Client: This site on an antibiotic biosynthesis monooxygenase from Alphaproteobacteria mixes small alanines and large aromatic rings with acidic side chains. How does a binder cover the nonpolar surface while accommodating the charges?

The target sequence is: MTHPRTGQVAVIFISESTGSDEAGYAAAAEAMAELVARQPGFCGVDWVGSAEGGEITISYWADDASAAAWRTHPDHARIQHEGRGKWLKRYDLMVVDIRRGHVWER

The starting 84-residue minibinder is: MVELTRKELKRIFRVMEDFKKLVSEPQREKYADLLEDLEEIFERFQPKLAATDDDDKIFEVEMSDELIEFIKAMFRMFLSLLYQ

The two are predicted to dock like this:
Amino acid sequence: MTHPRTGQVAVIFISESTGSDEAGYAAAAEAMAELVARQPGFCGVDWVGSAEGGEITISYWADDASAAAWRTHPDHARIQHEGRGKWLKRYDLMVVDIRRGHVWER
Amino acid sequence: MVELTRKELKRIFRVMEDFKKLVSEPQREKYADLLEDLEEIFERFQPKLAATDDDDKIFEVEMSDELIEFIKAMFRMFLSLLYQ
């Protein structure tokens, strides 16, 4: 059986937050959740935090074009500009094609 | 107890619904107890939120430290999409 994400594009985002902006933070998160939920080609998100303070967020897209459209979305760019440097101190971003997958559970 | 405005509570519940809809099944299962705790708070407060239109009205809400940290984590996850 083919993994449901086979053929999707993943945007892998490895980040460290500043931990320091409460004004506008929650409103921006809410706006982003609503915007991405309506974005054509958005297929979901996964998230992992660590005890060492880093986080991994992976967004999934139907194809590279839909991921690119998200990155260039005017509301996305505007909110990103307003929040740049406030909420994150660094990140590493990679765009990959999902060739195959496998789920195992105990 | 934490003090939250009507506006803040509505935002938390809206983000919770988006989280449940958008994350994978393993993520929903991992946080199932915390999501259930939030859903119980939502059901208790929804009539109170509906009974007023004053978004600045303050409610006292019982939340564990673990639940507070989970809410913050949900917000951080969605904020990360700003950079993707």

Consultant: We can compare rounds of swaps in the binder, each made on the running best. All structures and binding effects here are computed, not measured. Swaps come in groups, so any single swap's role is an inference.

Client: Comment on whether D18F+M77I+L79I favours or disfavours binding.

Consultant: It favours predicted binding and becomes the running best. In the binder's first helix, Asp18 sits near the like-charged target Glu34. Phe18 removes that charge and covers target Ala33, Glu34 and Ala37, plausibly trading repulsion for packing. In the third helix, both new isoleucines keep their predecessors' partners.

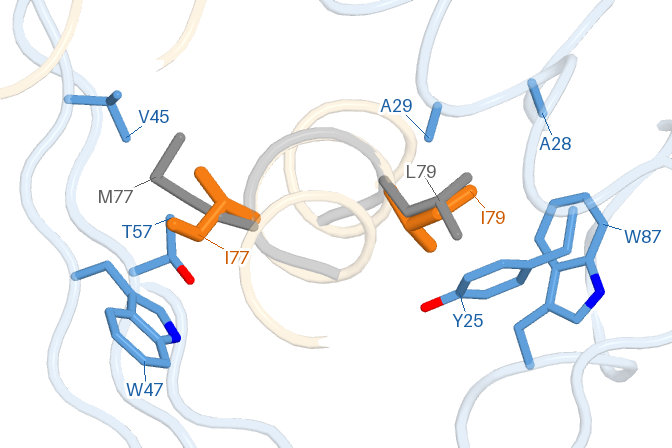
L79I and M77I, with old side chains gray and new ones orange, beside target Tyr25, Val45, Trp47 and Trp87 in blue. The close-ups each come from a single predicted structure, whose polar contacts are dashed; the text goes by what most predictions agree on, which may be fewer bonds.

Client: Does the L22Y+F75M+R76L variant bind more tightly than the running best?

Consultant: No, less tightly in the prediction. Binder Tyr22 and Met75 keep the existing contacts. Leu76 gains a backbone hydrogen bond to target Tyr25 but cannot form arginine's salt bridge with target Glu55, which may be the cost.

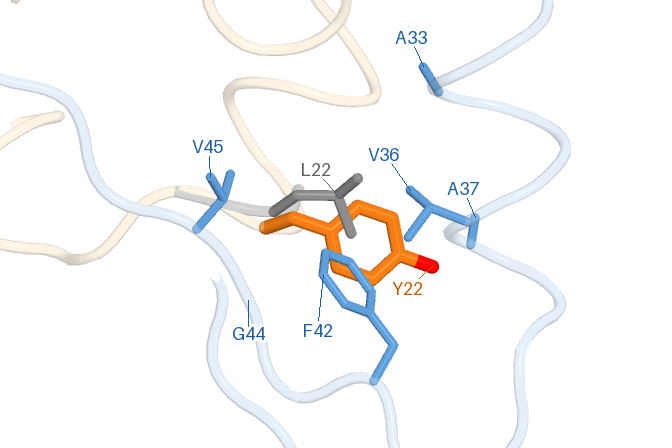
L22Y beside target Ala37, Phe42 and Val45.

Client: Assess whether V23T+P26R+I79G damages binding.

Consultant: It doesn't; predicted binding improves, and these swaps carry forward. Gly79 gives up most of isoleucine's packing against target Tyr25, Ala28, Ala29 and Trp87, yet the backbone of binder Ser80 gains a hydrogen bond to that tyrosine. Removing bulk may let the helix settle, although binder Tyr83 loses its bond to target Gly83. Binder positions 23 and 26 make little or no contact.

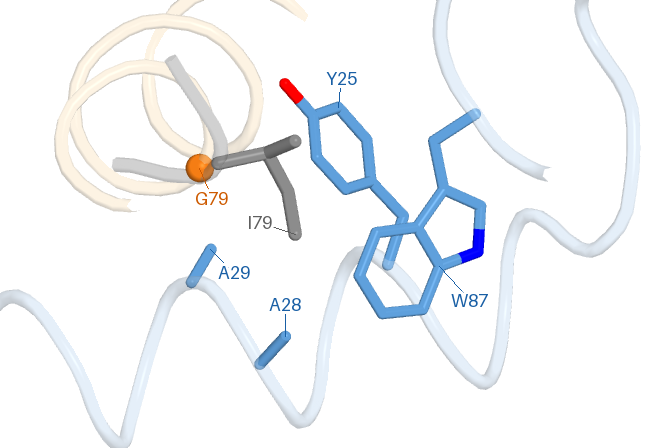
I79G beside target Tyr25, Ala28, Ala29 and Trp87.

Client: Does E3K+Y31F+R44E favour or disfavour binding?

Consultant: It is predicted to do neither, so the running best stays. Both charge reversals lie outside the interface. Phe31 rests against target Trp47 as tyrosine does, suggesting the hydroxyl adds little.

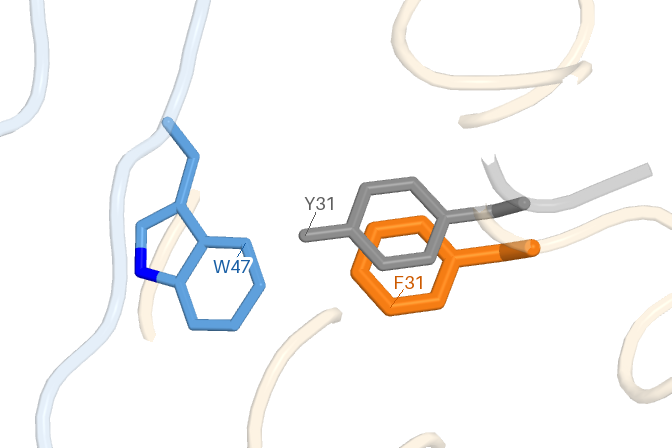
Y31F beside target Trp47.

Client: Does R76A+L81V+Y83R make binding tighter?

Consultant: No, it is expected to be far weaker. Ala76 loses the salt bridge to target Glu55. Arg83 takes it over, but drops tyrosine's contacts with target Gln80 and Tyr91 and brings charge beside target Phe13 and Leu88, probably a poor match. With Val81, the backbone hydrogen bonds to target Trp70 and His76 also disappear.

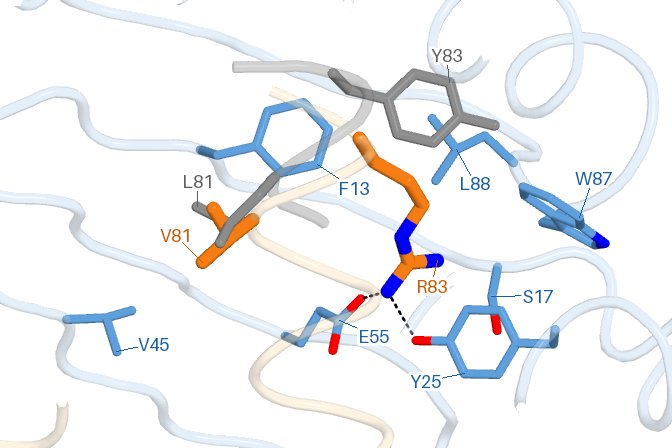
Y83R and L81V among target Phe13, Val45, Glu55 and Leu88.

Client: Assess whether R11A+S24R+A73L damages binding.

Consultant: It does; modelled binding suffers greatly. Binder Arg11 lies across target Ala26 and Ala27 and pairs with target Glu30, and alanine is too short for either job. In the loop, Arg24 forms a salt bridge with target Asp46 but approaches the like-charged target Arg5. Leu73 still meets target Trp47, and extra packing on that ring apparently cannot compensate.

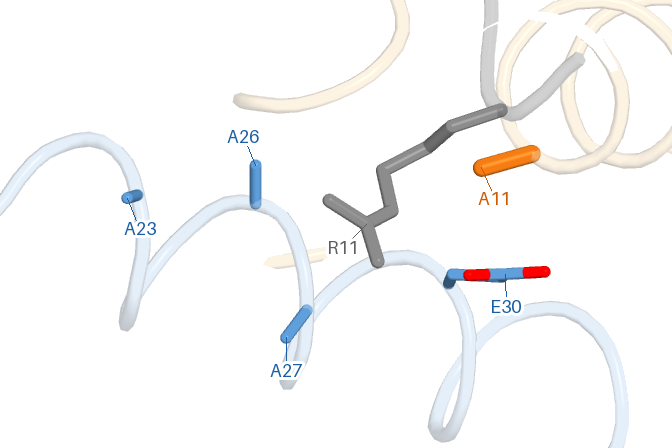
R11A beside target Ala26, Ala27 and Glu30.

Client: Comment on whether I77L+F78Y+L81N favours binding.

Consultant: It strongly disfavours predicted binding. The variant has no reliably modelled placement, so its contacts are unknown. In the running best, Phe78 covers target Ala29 and Ala33, while Leu81 meets target Val36 and Trp70. Polar groups may be costly to bury there.

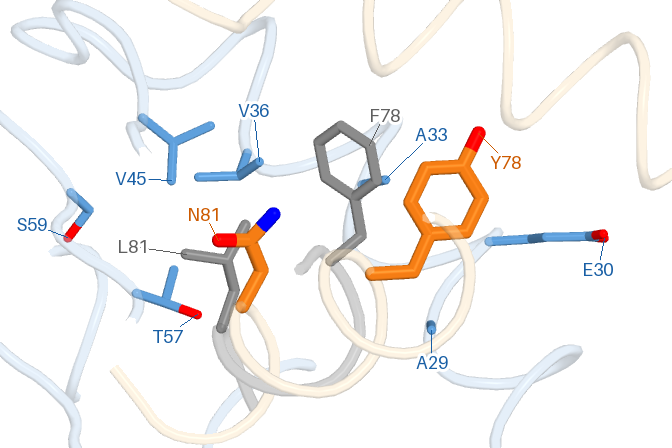
L81N and F78Y with target Ala29, Ala33 and Val36.

Client: Does the R14K+R76Q+I77F variant bind more tightly?

Consultant: No, much less tightly, as computed. Lys14 preserves the salt bridges to target Glu30 and Glu34, but neutral Gln76 loses the one to target Glu55. Phe77 reaches beyond target Val45 and Trp47 to Thr57. Lost charge pairing and an ill-fitting ring could both contribute.

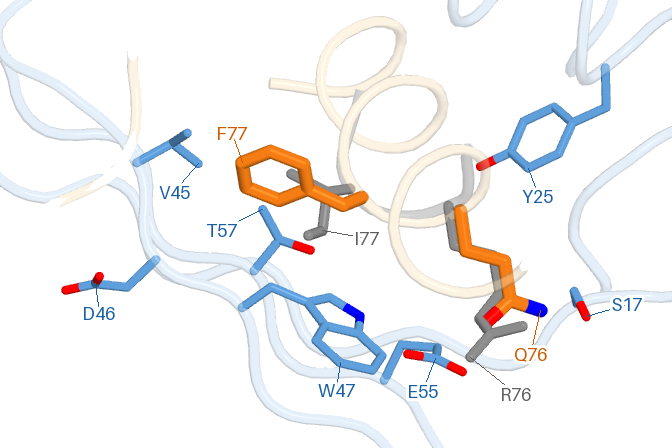
I77F and R76Q among target Tyr25, Trp47, Glu55 and Thr57.

Client: Does L22F+Q27W+A73D damage binding?

Consultant: It does; predicted binding suffers. Phe22 keeps leucine's partners, but Trp27 trades a hydrogen bond to the backbone of target Trp47 for one to target Asp46. Asp73 puts a carboxylate against that same target tryptophan, where shedding water is probably costly.

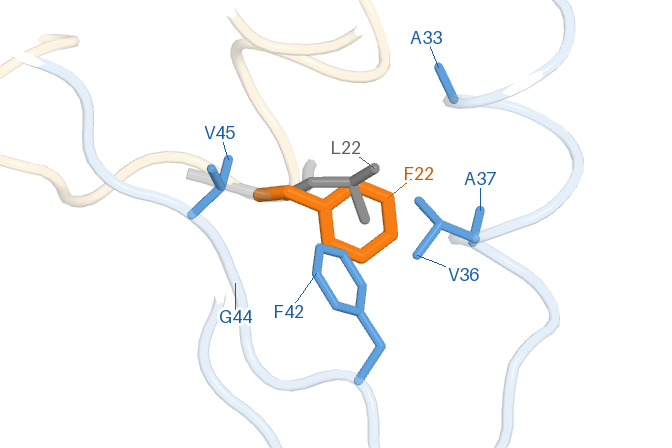
L22F beside target Ala37, Phe42 and Val45.

Client: Comment on whether R14I+K21E+L22Q+L82M favours or disfavours binding.

Consultant: It does neither in the prediction, and is not kept. Ile14 gives up arginine's salt bridges, Glu21 makes no lasting contact, and Gln22 retains the backbone hydrogen bond to target Val45. Flexible Met82 keeps leucine's partners and adds target Tyr25. Either the losses are cheap or gains offset them.

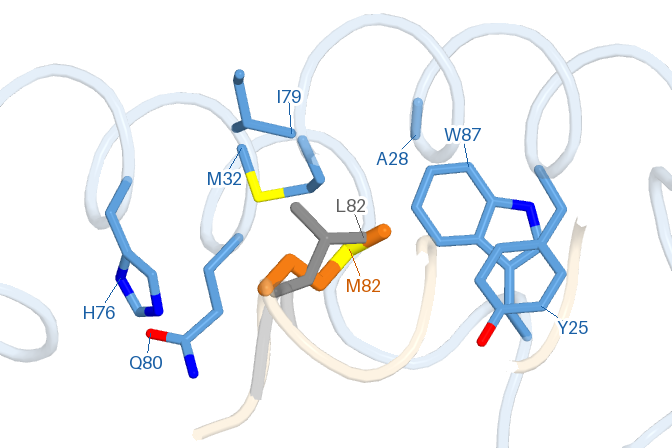
L82M among target Tyr25, Met32, Ile79 and Trp87.

Client: Does V15R+S24N+I77M bind more tightly than the running best?

Consultant: No, far less tightly by prediction, and its position is too uncertain for contacts to explain why. Beforehand, binder Val15 touches target Glu30 and binder Ser24 hydrogen-bonds to target Asp46. The starting design accommodates Met77, so suspicion leans toward bulky Arg15 or the altered loop.

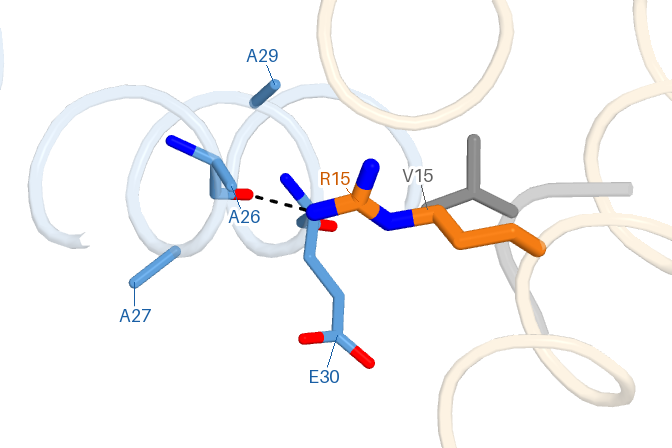
V15R with target Ala26, Ala27, Ala29 and Glu30.

Client: Assess whether R11I+R14Y+Q27S damages binding.

Consultant: It does; computed binding falls sharply. Ile11 and Tyr14 still touch target Glu30, and the tyrosine hydrogen-bonds to target Glu34, but the first helix loses its salt bridges. This acidic patch probably needs some positive charge opposite it. Ser27 also moves a hydrogen bond from target Trp47 to Asp46.

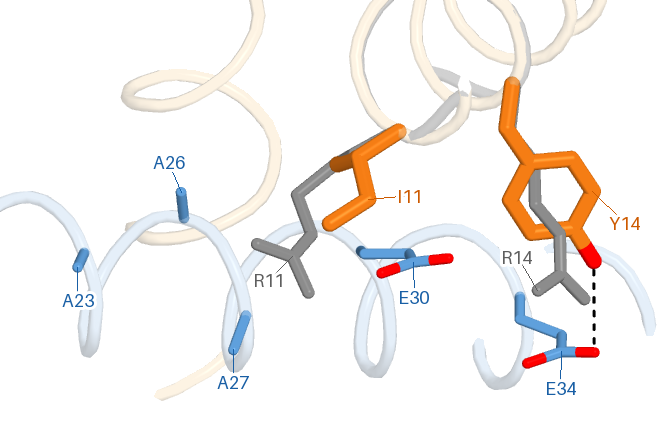
R14Y and R11I beside target Ala26, Glu30 and Glu34.

Client: Is R14Y+L22I+F78W+Q84M favourable or unfavourable?

Consultant: Strongly unfavourable for predicted binding. At the binder's tip, Met84 touches more of the target's sheet but loses glutamine's hydrogen bond to target Ser59. Tyr14 forfeits salt bridges, while Ile22 keeps its backbone bond. The larger Trp78 may displace its neighbours, since binder Val15 and Phe75 each lose packing.

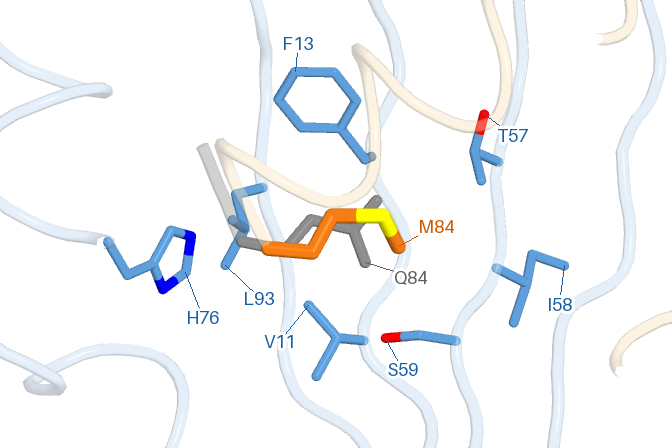
Q84M among target Val11, Phe13, Thr57 and Ser59.

Client: Does the R11G+L81E+Q84F variant bind more tightly?

Consultant: No, it is modelled as far weaker. Gly11 loses the salt bridge to target Glu30. Glu81 hydrogen-bonds to target Ser59 and Trp70 but leaves target Val36, and those bonds may not repay burying a charge. Phe84 shifts toward target Trp70 and Arg71, without glutamine's hydrogen bond.

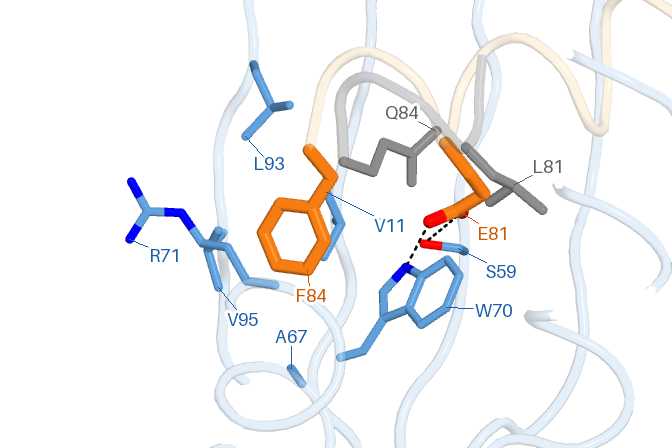
Q84F and L81E among target Val11, Ser59, Trp70 and Arg71.

Client: Assess whether L4Y+F42Y+R44K+K72R damages binding.

Consultant: It doesn't; predicted binding improves, giving a new running best. In the third helix, Lys72 has no stable partner, whereas Arg72 forms a salt bridge with target Glu22, perhaps through its longer reach and broad charged group. The other swaps make no steady contact, though they could help indirectly.

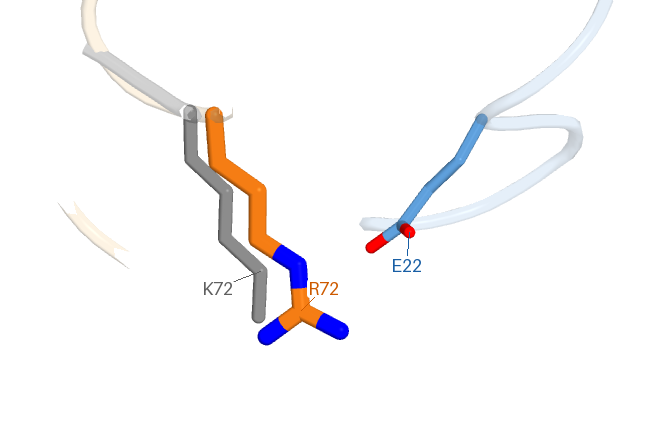
K72R beside target Glu22.

Client: Comment on whether Y31F+K48R+S80A favours or disfavours binding.

Consultant: Neither, as modelled, so it is set aside. Ala80 loses serine's hydrogen bond to target Thr57 but keeps the packing and the backbone bond to target Tyr25, so the hydroxyl seems dispensable. Phe31 again meets target Trp47, and Arg48 stays off the interface.

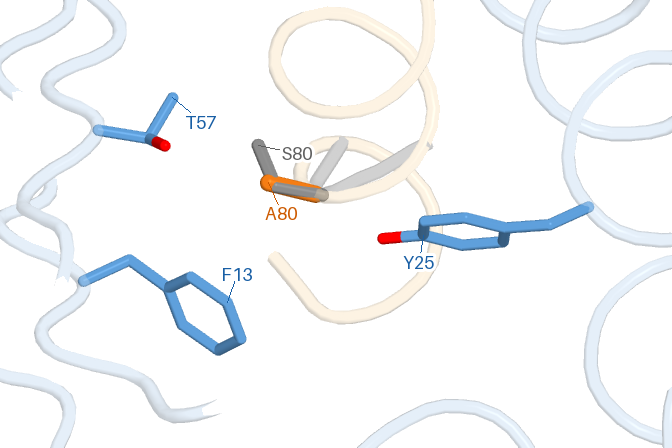
S80A beside target Phe13, Tyr25 and Thr57.

Client: Does F18M+F78V+L81I tighten binding?

Consultant: No, predicted binding is much weaker. Met18 holds only target Ala33, losing the ring's contacts with target Glu34 and Ala37. Val78 and Ile81 retain their partners, but these side chains branch close to the backbone and may fill the space, or suit the helix, less well.

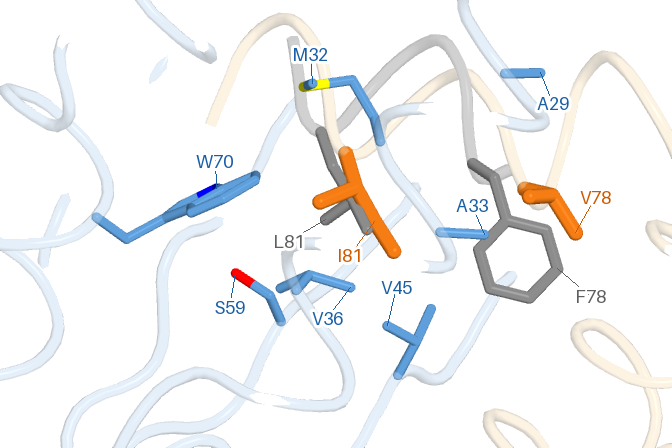
L81I and F78V among target Ala29, Ala33, Val36 and Trp70.

Client: Does R11I+L22F+Y31A+I77M harm binding?

Consultant: It does; binding is expected to suffer. Ile11 preserves arginine's packing without the salt bridge, and Ala31 no longer reaches target Trp47. Phe22 and Met77 keep the existing contacts, so the missing charge and ring are the likelier causes.

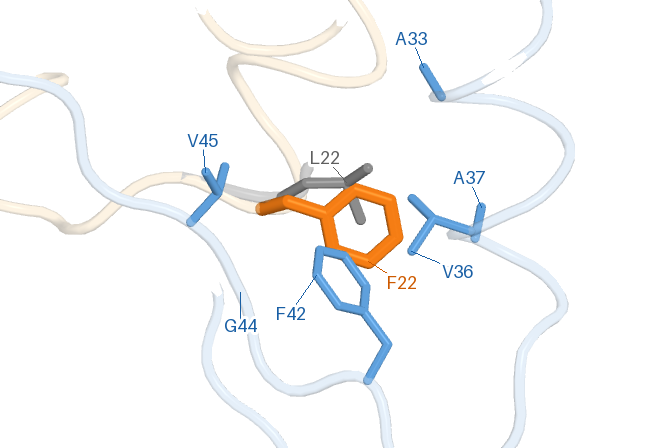
L22F beside target Ala37, Phe42 and Val45.

Client: Comment on whether F18N+S80G+Q84E favours or disfavours binding.

Consultant: It heavily disfavours computed binding. Asn18 hydrogen-bonds to target Glu34 but covers less of that helix. Gly80 only grazes target Phe13, Tyr25 and Thr57; since alanine seems tolerated, a small side chain may be needed. Glu84 keeps the bond to target Ser59 but places charge near the nonpolar target Val11 and Leu93.

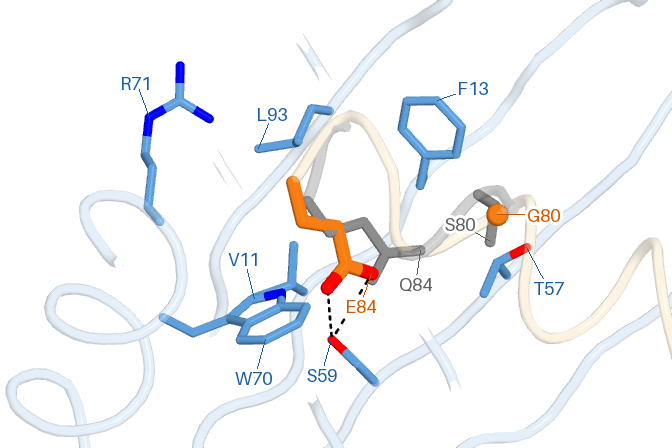
Q84E and S80G among target Val11, Phe13, Thr57 and Ser59.

Client: Which design is best overall?

Consultant: The one carrying D18F+M77I+L79I, then V23T+P26R+I79G, then L4Y+F42Y+R44K+K72R. It is predicted to bind far better than the start, with a confidently modelled interface.

Its sequence is: MVEYTRKELKRIFRVMEFFKKLTSERQREKYADLLEDLEEIYEKFQPKLAATDDDDKIFEVEMSDELIEFIRAMFRIFGSLLYQ

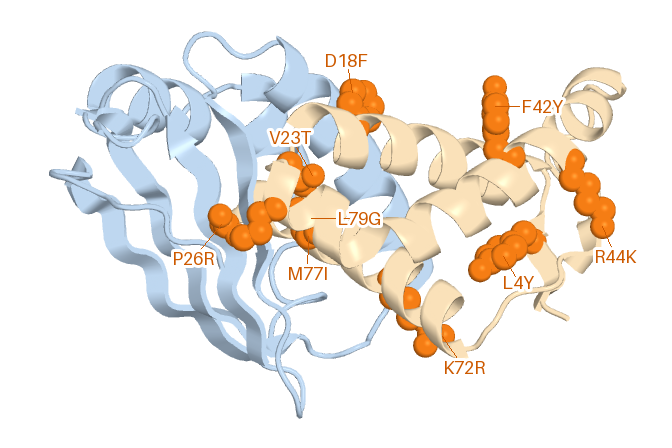
The final complex, with the target pale blue, the binder pale orange and side chains that differ from the start as orange spheres.

Client: What does this target want from a binder?

Consultant: The predictions favour a nonpolar centre edged with positive charge, though no swap is tested alone. Binder Arg11, Arg72 and Arg76 pair with target Glu30, Glu22 and Glu55, respectively, while binder Arg14 seems more replaceable. Binder Phe18 and Phe78 cover the target's alanine-rich helix, and binder Ile77 and a ring at position 31 meet target Trp47.

Toward the binder's end, they favour glycine at 79, serine or alanine at 80, leucine at 81, leucine or methionine at 82, tyrosine at 83 and a neutral, hydrogen-bonding glutamine at 84. They argue against stripping away the arginines, putting charge at 73, 81, 83 or 84, and reshaping the side chains at 77, 78 or 81, even with other nonpolar residues.